A glutamate on a loop, with a neighbouring loop offering proline and phenylalanine, marks this site on a sulfotransferase domain-containing protein from a viral metagenome. The binder is a nanobody, numbered sequentially rather than by an antibody scheme. All structures and outcomes here are computed, and none has been confirmed by experiment.

Target: MYIHLNLLGPYNSGTNIINNLLIKSFNDEIKYEGTIHIWKHSINLKDIEKSIKNNKDTLFVVVYRPLYSWFKSMEKEKYDIIWDKKIDSEITFSKIKFKNIIELYEEYYRMYKYLIETYENVICLEYYKICDINISYNYITQKVKPFNIDLLDTDSYNKILNTRSKKHGYPVNNSQEALDKKKILDEEQQEDFPINYDIVNFYEEEI

Starting nanobody: EVQLVESGGGVVQPGGSLRLSCVASRIIVRIKIMAWYRQTPGNQRDWLATIFSSGSTLYADSVKGRFTVSRDNAKNTVYLQMNSLRPEDTALYYCRDVKRGYWGQGTLVTVSS

Backbone model:
Amino acid sequence: MYIHLNLLGPYNSGTNIINNLLIKSFNDEIKYEGTIHIWKHSINLKDIEKSIKNNKDTLFVVVYRPLYSWFKSMEKEKYDIIWDKKIDSEITFSKIKFKNIIELYEEYYRMYKYLIETYENVICLEYYKICDINISYNYITQKVKPFNIDLLDTDSYNKILNTRSKKHGYPVNNSQEALDKKKILDEEQQEDFPINYDIVNFYEEEI
Amino acid sequence: EVQLVESGGGVVQPGGSLRLSCVASRIIVRIKIMAWYRQTPGNQRDWLATIFSSGSTLYADSVKGRFTVSRDNAKNTVYLQMNSLRPEDTALYYCRDVKRGYWGQGTLVTVSS
């Protein structure tokens, strides 16, 4: 029986937006606490594994965001990360040094690939599928139903999804057109980034 | 490439029972979390039950108490025992590898008097 959600993902992977969407979209029986068992941005595999093994009533949800749009979001807001915002510059996060921001991204998603493949209560949600109002409800439903988790009806869900783009009372460029543009840029730029794509090809389309 | 093969479907009277099987065609690909679904024409596939590697199970309210999912890991097989069948259980039944997203081709169950 799954009654808790714990999101996992780097800064700017969309964990906050997706978390707020999911909390409002499940019935009242699902208890959310943003970092209920483990901090959502943790990069400590041992701590994450311990949390997963000890909390069998929790669904751990990795959020996958493609590298280019993630990098662009990191350029705008790096939070407490020590980094000069250049793609090939050294970056420090959680007192760990990475050769560049690509290596940080790879370390996160290498860890997440391992967790998804190893643990039955770890799933992956793709950022762009969650944000796409045309597919989002069905996509999320298919991902969580095997865990006996129900969403609100489609109309209620889509109302919440649309509302998130104005949650803070000022314009946010999260329109469907802006999301489609970001998705296209990610697809076009994927080949230009020096990343080991075997690490990040762990998510699968559901047909 | 994993193929999931359902079997055990057929025609049964209301109140009757059937046992469905789902076997992964390649033994070297161990099944993990597996689920059963059913589909009626013109509708999306409905989730029925999930079974974890541990043998722990989850059921949709519509089938709880009537359906039982089980597994035989040595045979790479999951089962769906369906009891107290009703006409509304008539559907094409699918198994699914939940983590990998694979579907079987389905086995037809018809419940009719």
């Amino acid at each position: 029986m799954y009654i808790h959600l714990n999101l996992l993902g780097p800064y700017n992977s969309g964990t906050n937006i997706i978390n707020n969407l999911l909390i409002k979209s499940f019935n009242d029986e699902i208890k959310y606490e943003g970092t209920i068992h483990i901090w959502k941005h943790s990069i400590n595999l041992k701590d994450i594994e311990k949390s997963i093994k000890n909390n069998k009533d929790t669904l751990f949800v990795v959020v996958y965001r493609p590298l280019y749009s993630w990098f662009k979001s990191m350029e705008k807001e790096k939070y407490d990360i020590i980094w000069d915002k250049k793609i090939d510059s050294e970056i420090t996060f959680s007192k760990i040094k990475f050769k560049n921001i690509i290596e940080l991204y790879e370390e996160y998603y290498r860890m997440y690939k391992y967790l998804i493949e190893t643990y039955e209560n770890v799933i992956c949600l793709e950022y762009y599928k969650i944000c796409d109002i045309n597919i989002s409800y069905n996509y999320i439903t298919q991902k969580v139903k095997p865990f006996n988790i129900d969403l609100l009806d489609t109309d209620s869900y889509n109302k919440i999804l649309n509302t998130r783009s104005k949650k803070h009372g000022y314009p946010v460029n999260n329109s469907q057109e802006a999301l489609d543009k970001k998705k296209i840029l990610d697809e076009e730029q994927q080949e230009d980034f020096p990343i080991n794509y075997d690490i990040v090809n762990f998510y699968e389309e559901e047909i | 490439e994993v193929q999931l093969v359902e079997s055990g479907g057929g025609v049964v009277q209301p109140g009757g029972s059937l046992r469905l099987s789902c076997v992964a065609s390649r033994i070297i690909v161990r099944i993990k979390i597996m689920a059963w679904y059913r589909q009626t024409p013109g509708n999306q596939r409905d989730w029925l039950a999930t079974i974890f590697s541990s043998g722990s199970t989850l059921y949709a309210d519509s089938v709880k108490g009537r359906f039982t999912v089980s597994r035989d890991n040595a045979k790479n097989t999951v089962y769906l025992q369906m009891n107290s069948l009703r006409p509304e259980d008539t559907a094409l039944y699918y198994c699914r590898d939940v983590k990998r997203g694979y579907w079987g081709q389905g086995t037809l169950v018809t419940v009719s008097s």

Each design edits the incumbent, the best nanobody so far.

## Design 1

Q: Is the S53L and L58N variant predicted to bind more tightly than the incumbent?

A: No; predicted binding is far weaker. In the binder's CDR2, Ser53 hydrogen-bonds to target Glu120, while Leu58 rests against target Tyr2 and Phe147. The variant cannot be placed reliably, so its contacts are unknown, and both edits are dropped.

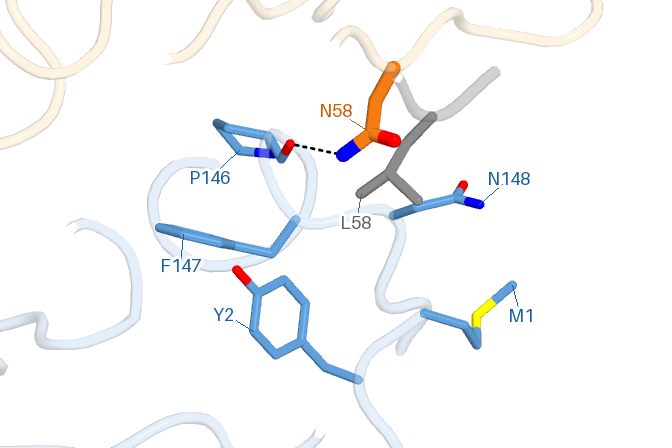
L58N near target Tyr2 and Phe147, with the old side chain gray, the new one orange and target residues blue. In every panel, a dashed line is a polar contact in that particular model; the text goes by what most predictions agree on, which may be fewer bonds.

## Design 2

Q: Should L58N alone go into affinity maturation?

A: No; it is predicted to undermine binding badly. Again no dependable pose emerges. Polar asparagine probably cannot replace leucine's hydrophobic contact with the target's two aromatic rings in this setting.

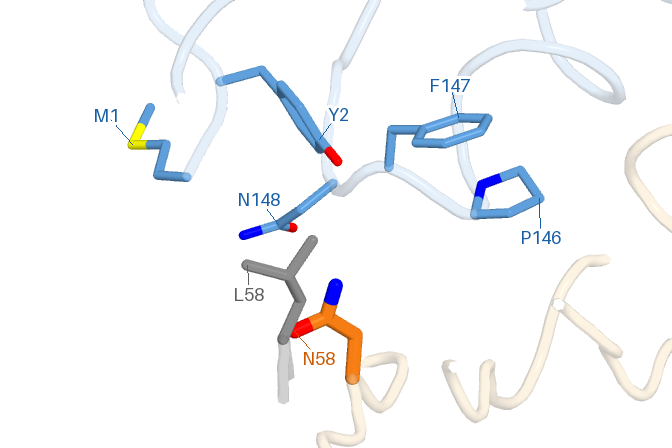
L58N beside target Tyr2, Pro146, Phe147 and Asn148.

## Design 3

Q: Which tag fits S53D with G101N: better, worse or tie?

A: Better in predicted binding, making this the incumbent. Binder Asp53 only grazes target Glu120, but neighbouring Ser54 gains a hydrogen bond to it. In CDR3, Asn101 brushes target Glu206, where glycine has no steady contact. Binder Lys32 loses its bond to target Glu117, and binder Phe52 leaves target Tyr2. These contacts do not clearly explain the gain, and neither edit can be credited alone.

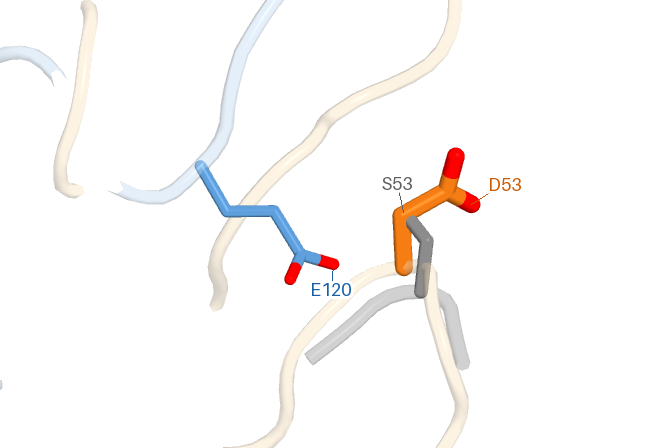
S53D beside target Glu120.

## Design 4

Q: What's the likely effect of L58N on this incumbent?

A: Likely a large loss in predicted binding, so leucine stays. Binder Leu58 now leans only on target Phe147, yet replacing it still leaves no trustworthy pose, suggesting that this contact matters even without target Tyr2.

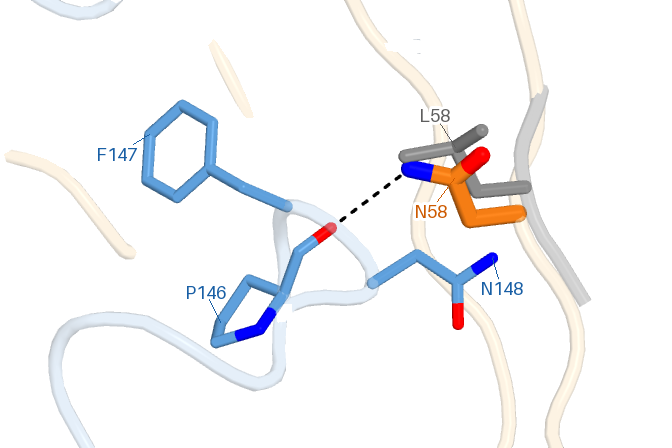
L58N beside target Pro146, Phe147 and Asn148.

## Design 5

Q: Does K99N weaken or strengthen predicted binding?

A: It weakens it, and lysine stays. Lys99 in CDR3 hydrogen-bonds to the target backbone at Ile116, Tyr119 and Val122. The shorter asparagine keeps only the Ile116 bond, a plausible reason for the loss here. Binder Arg100 gains a salt bridge with target Glu117, but binder Arg96 comes close to the like charge of target Lys143.

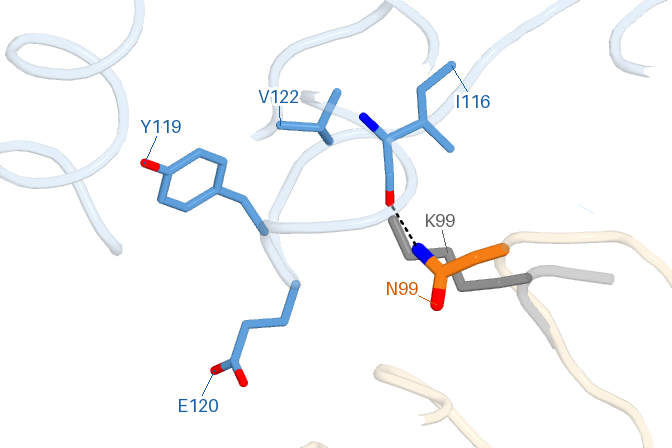
K99N among target Ile116, Tyr119, Glu120 and Val122.

## Design 6

Q: Where does K99L with N101G land relative to the incumbent?

A: Far below it in predicted binding, so neither edit is kept. Leucine's side chain cannot donate lysine's hydrogen bonds and merely skims target Ile116 and Glu206. Binder Gly101 has no steady contact, and binder Ile33 leaves target Phe147. The missing bonds probably hurt, though the two edits are not separated.

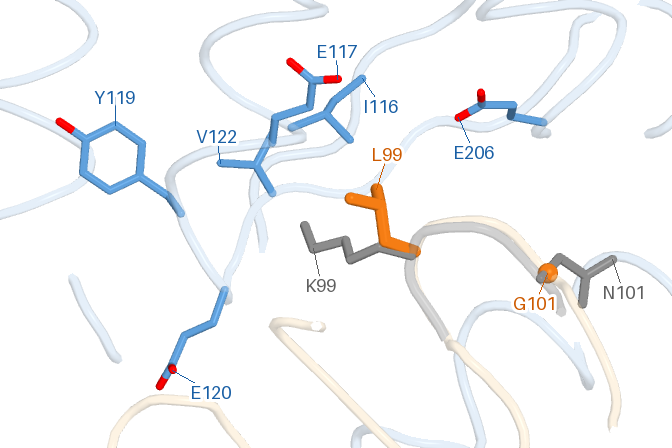
K99L and N101G near target Ile116, Tyr119, Val122 and Glu206.

## Design 7

Q: Is the F52W and L58S variant expected to bind more tightly than the incumbent?

A: No; modelled binding is far weaker, and the incumbent stands. Binder Phe52 lies against target Glu120 and Phe147, sharing the latter with binder Leu58. Enlarging one side chain while making the other small and polar may spoil this fit, but there is no reliable pose to check.

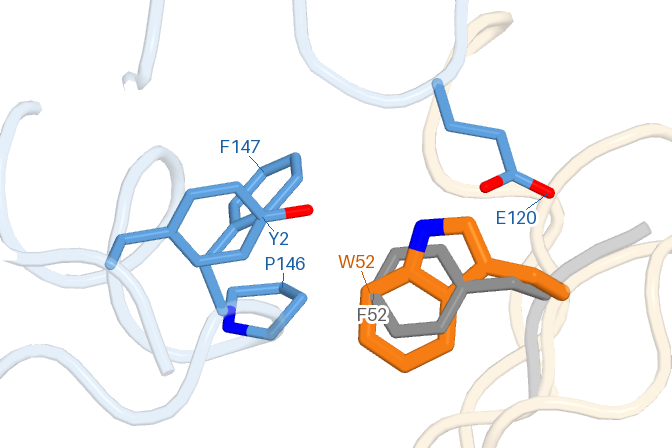
F52W laid onto the earlier pose, near target Glu120 and Phe147.

## Design 8

Q: Should N101E go into affinity maturation?

A: Yes; it is predicted to boost binding and joins the incumbent. Binder Asn101 scarcely reaches target Glu206, whereas Glu101 forms a salt bridge with Lys143 on a target helix. The pose shifts, and Arg30 in CDR1 pairs with target Glu117 and meets target Glu206. Better charge matching probably explains the gain.

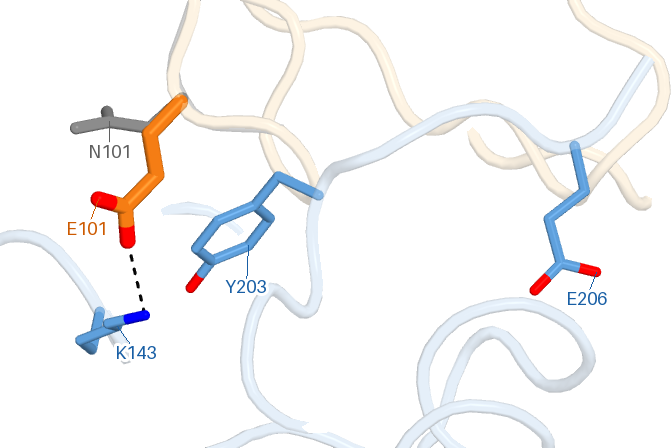
N101E near target Lys143, Tyr203 and Glu206.

## Design 9

Q: Which tag fits L58N now: better, worse or tie?

A: Worse, by a wide predicted margin, so it is discarded. Binder Leu58 contacts target Phe147 and Asn148. Asparagine keeps the Asn148 contact and bonds to the target's Pro146 backbone, but gives up Phe147. The pose moves, costing binder Arg30 its packing against target Glu117 and Glu206. The new bond apparently does not compensate.

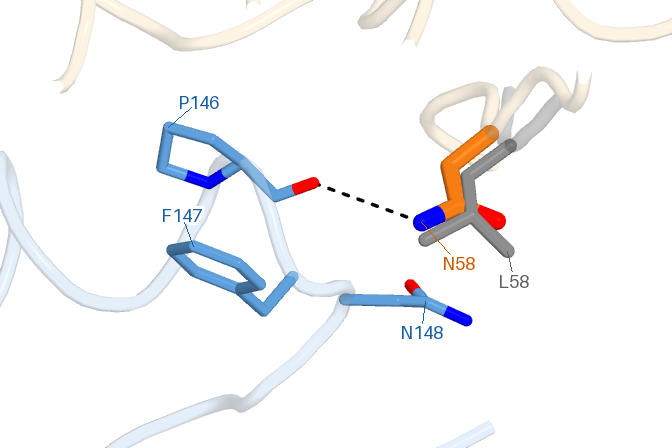
L58N at target Pro146, Phe147 and Asn148.

## Design 10

Q: What's the likely effect of I31N?

A: Likely a steep loss in computed binding, so isoleucine remains. Ile31 in CDR1 lies along the target from Glu117 to Glu120, while asparagine only grazes Glu120. The binder shifts, and its Arg30 loses the salt bridge with target Glu117. Isoleucine's nonpolar bulk may brace the loop in the incumbent's pose.

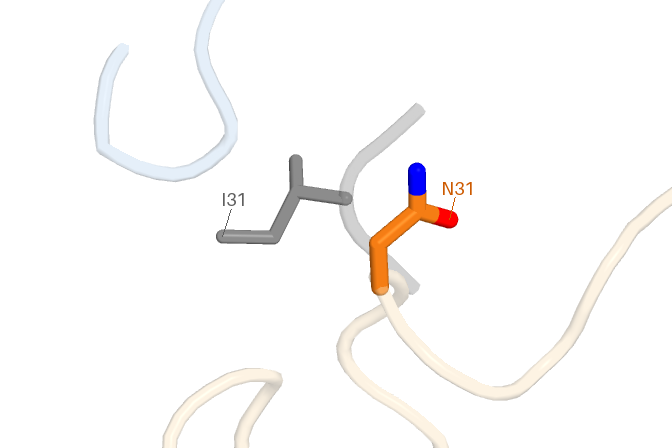
I31N with the old binder laid onto the new pose and no target residue near enough to draw.

## Design 11

Q: Does F52P with L58F weaken or strengthen predicted binding?

A: It weakens it sharply, and both edits are dropped. Both original residues touch target Phe147. Proline removes an aromatic ring and constrains the CDR2 backbone, while phenylalanine may crowd leucine's space. Without a credible pose, these remain guesses.

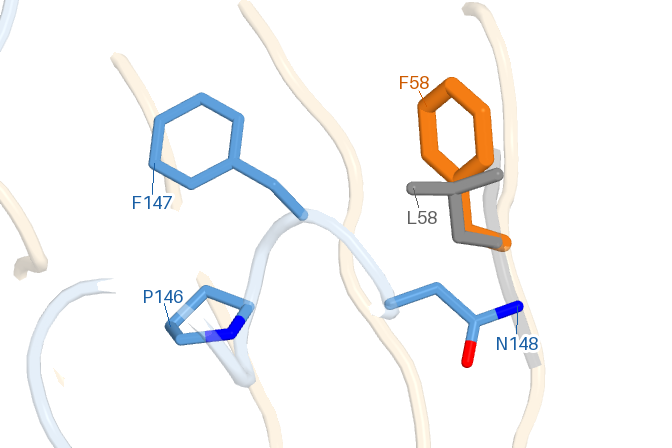
L58F laid onto the earlier pose, near target Pro146, Phe147 and Asn148.

## Design 12

Q: Where does R26K with L58K land relative to the incumbent?

A: Far below it in predicted binding, so neither edit survives. Arg26 in CDR1 only brushes target Glu205, and lysine preserves its charge. L58K, which puts a charge where leucine meets target Phe147, seems the likelier cause, but the edits are untested separately and the pose is uncertain.

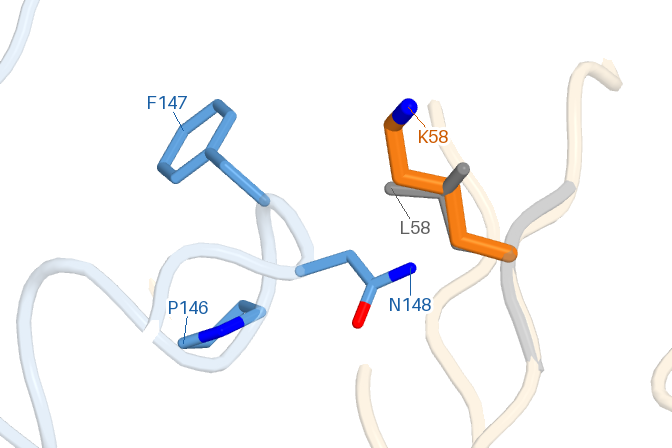
L58K beside target Pro146, Phe147 and Asn148.

## Design 13

Q: Is the L58N and K99N variant predicted to bind more tightly than the incumbent?

A: Yes; modelled binding is tighter, and both edits carry forward. In a shifted pose, binder Asn58 trades contact with target Phe147 for hydrogen bonds to Asn148 and the Pro146 backbone. Binder Asn99 gives up lysine's bonds to target Ile116 and Tyr119, nestles against Ile116 and Ile123, and bonds to the strand backbone at Val122 and Cys124. Binder Lys32 gains packing along target Glu117 to Tyr119, while binder Arg30 loses its salt bridges.

Each edit loses alone, so the shift may let both asparagines find partners. However, K99N alone is untested alongside binder Glu101, leaving open whether L58N is needed.

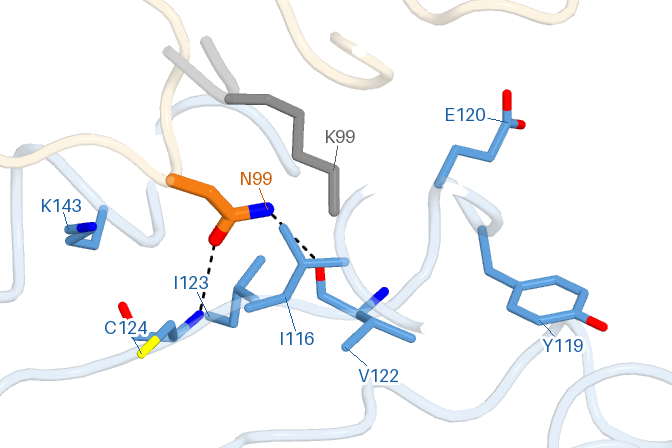
K99N near target Ile116, Val122, Ile123 and Cys124.

## Design 14

Q: Should F52Y with R96W go into affinity maturation?

A: No; the pair is predicted to undermine binding severely. Tyrosine adds a hydroxyl where binder Phe52 meets target Glu120 and Phe147. In CDR3, tryptophan removes a positive charge near target Lys143 but adds bulk. Either could disturb the fit, and no reliable pose shows which.

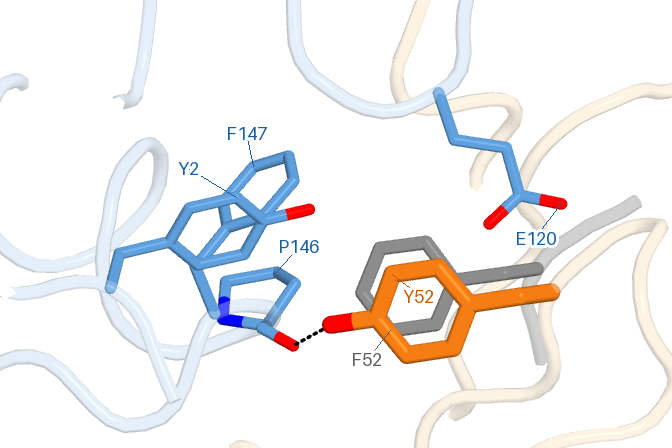
F52Y near target Tyr2, Glu120, Pro146 and Phe147.

## Design 15

Q: Which tag fits S56N: better, worse or tie?

A: Worse, with a large predicted loss, so serine stays. Ser56 in CDR2 has no steady target contact, and asparagine only skims target Glu120. The damage may be indirect: binder Asn58 loses its bond to target Asn148, and binder Lys32 leaves target Tyr119 and Glu120.

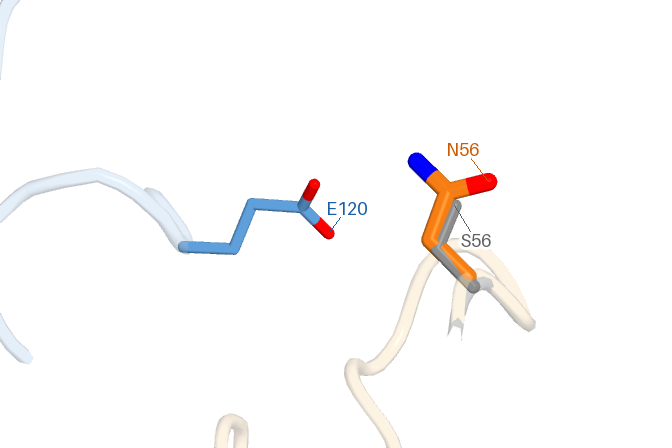
S56N near target Glu120.

## What the target wants

Design 13 is the overall best, carrying S53D, L58N, K99N and G101E. It has a confidently modelled interface and is predicted to bind far better than the start.

Final nanobody: EVQLVESGGGVVQPGGSLRLSCVASRIIVRIKIMAWYRQTPGNQRDWLATIFDSGSTNYADSVKGRFTVSRDNAKNTVYLQMNSLRPEDTALYYCRDVNREYWGQGTLVTVSS

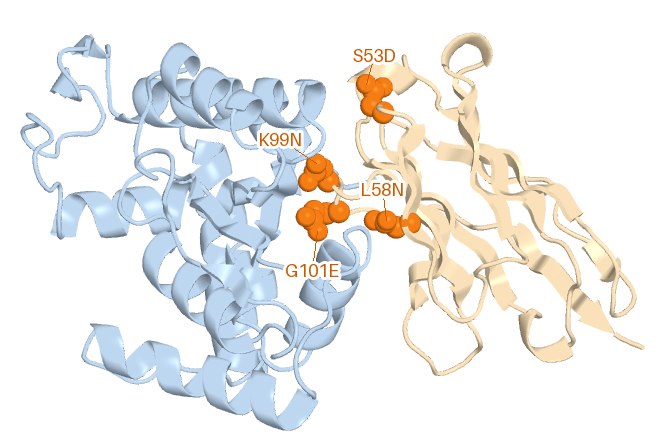
The final complex, with the target pale blue, the binder pale orange and side chains that differ from the start as orange spheres.

The predictions favor nonpolar cover for the target's loop, with binder Ile33 and Phe52 on target Phe147, and binder Trp47 and Val98 on target Pro146. They also favor hydrogen bonds from binder positions 53 and 54 to target Glu120, and a glutamate at binder position 101, which ends up engaging target Lys129, Lys143 and Tyr139.

Binder positions 58 and 99 are best chosen together: leucine with lysine or, better here, two asparagines, with position 99 bonding to the target backbone either way. The predictions disfavor L58N alone and asparagine at binder positions 31 or 56. Every design replacing binder Phe52 also fares poorly, though always alongside another edit, so keeping it is the cautious choice.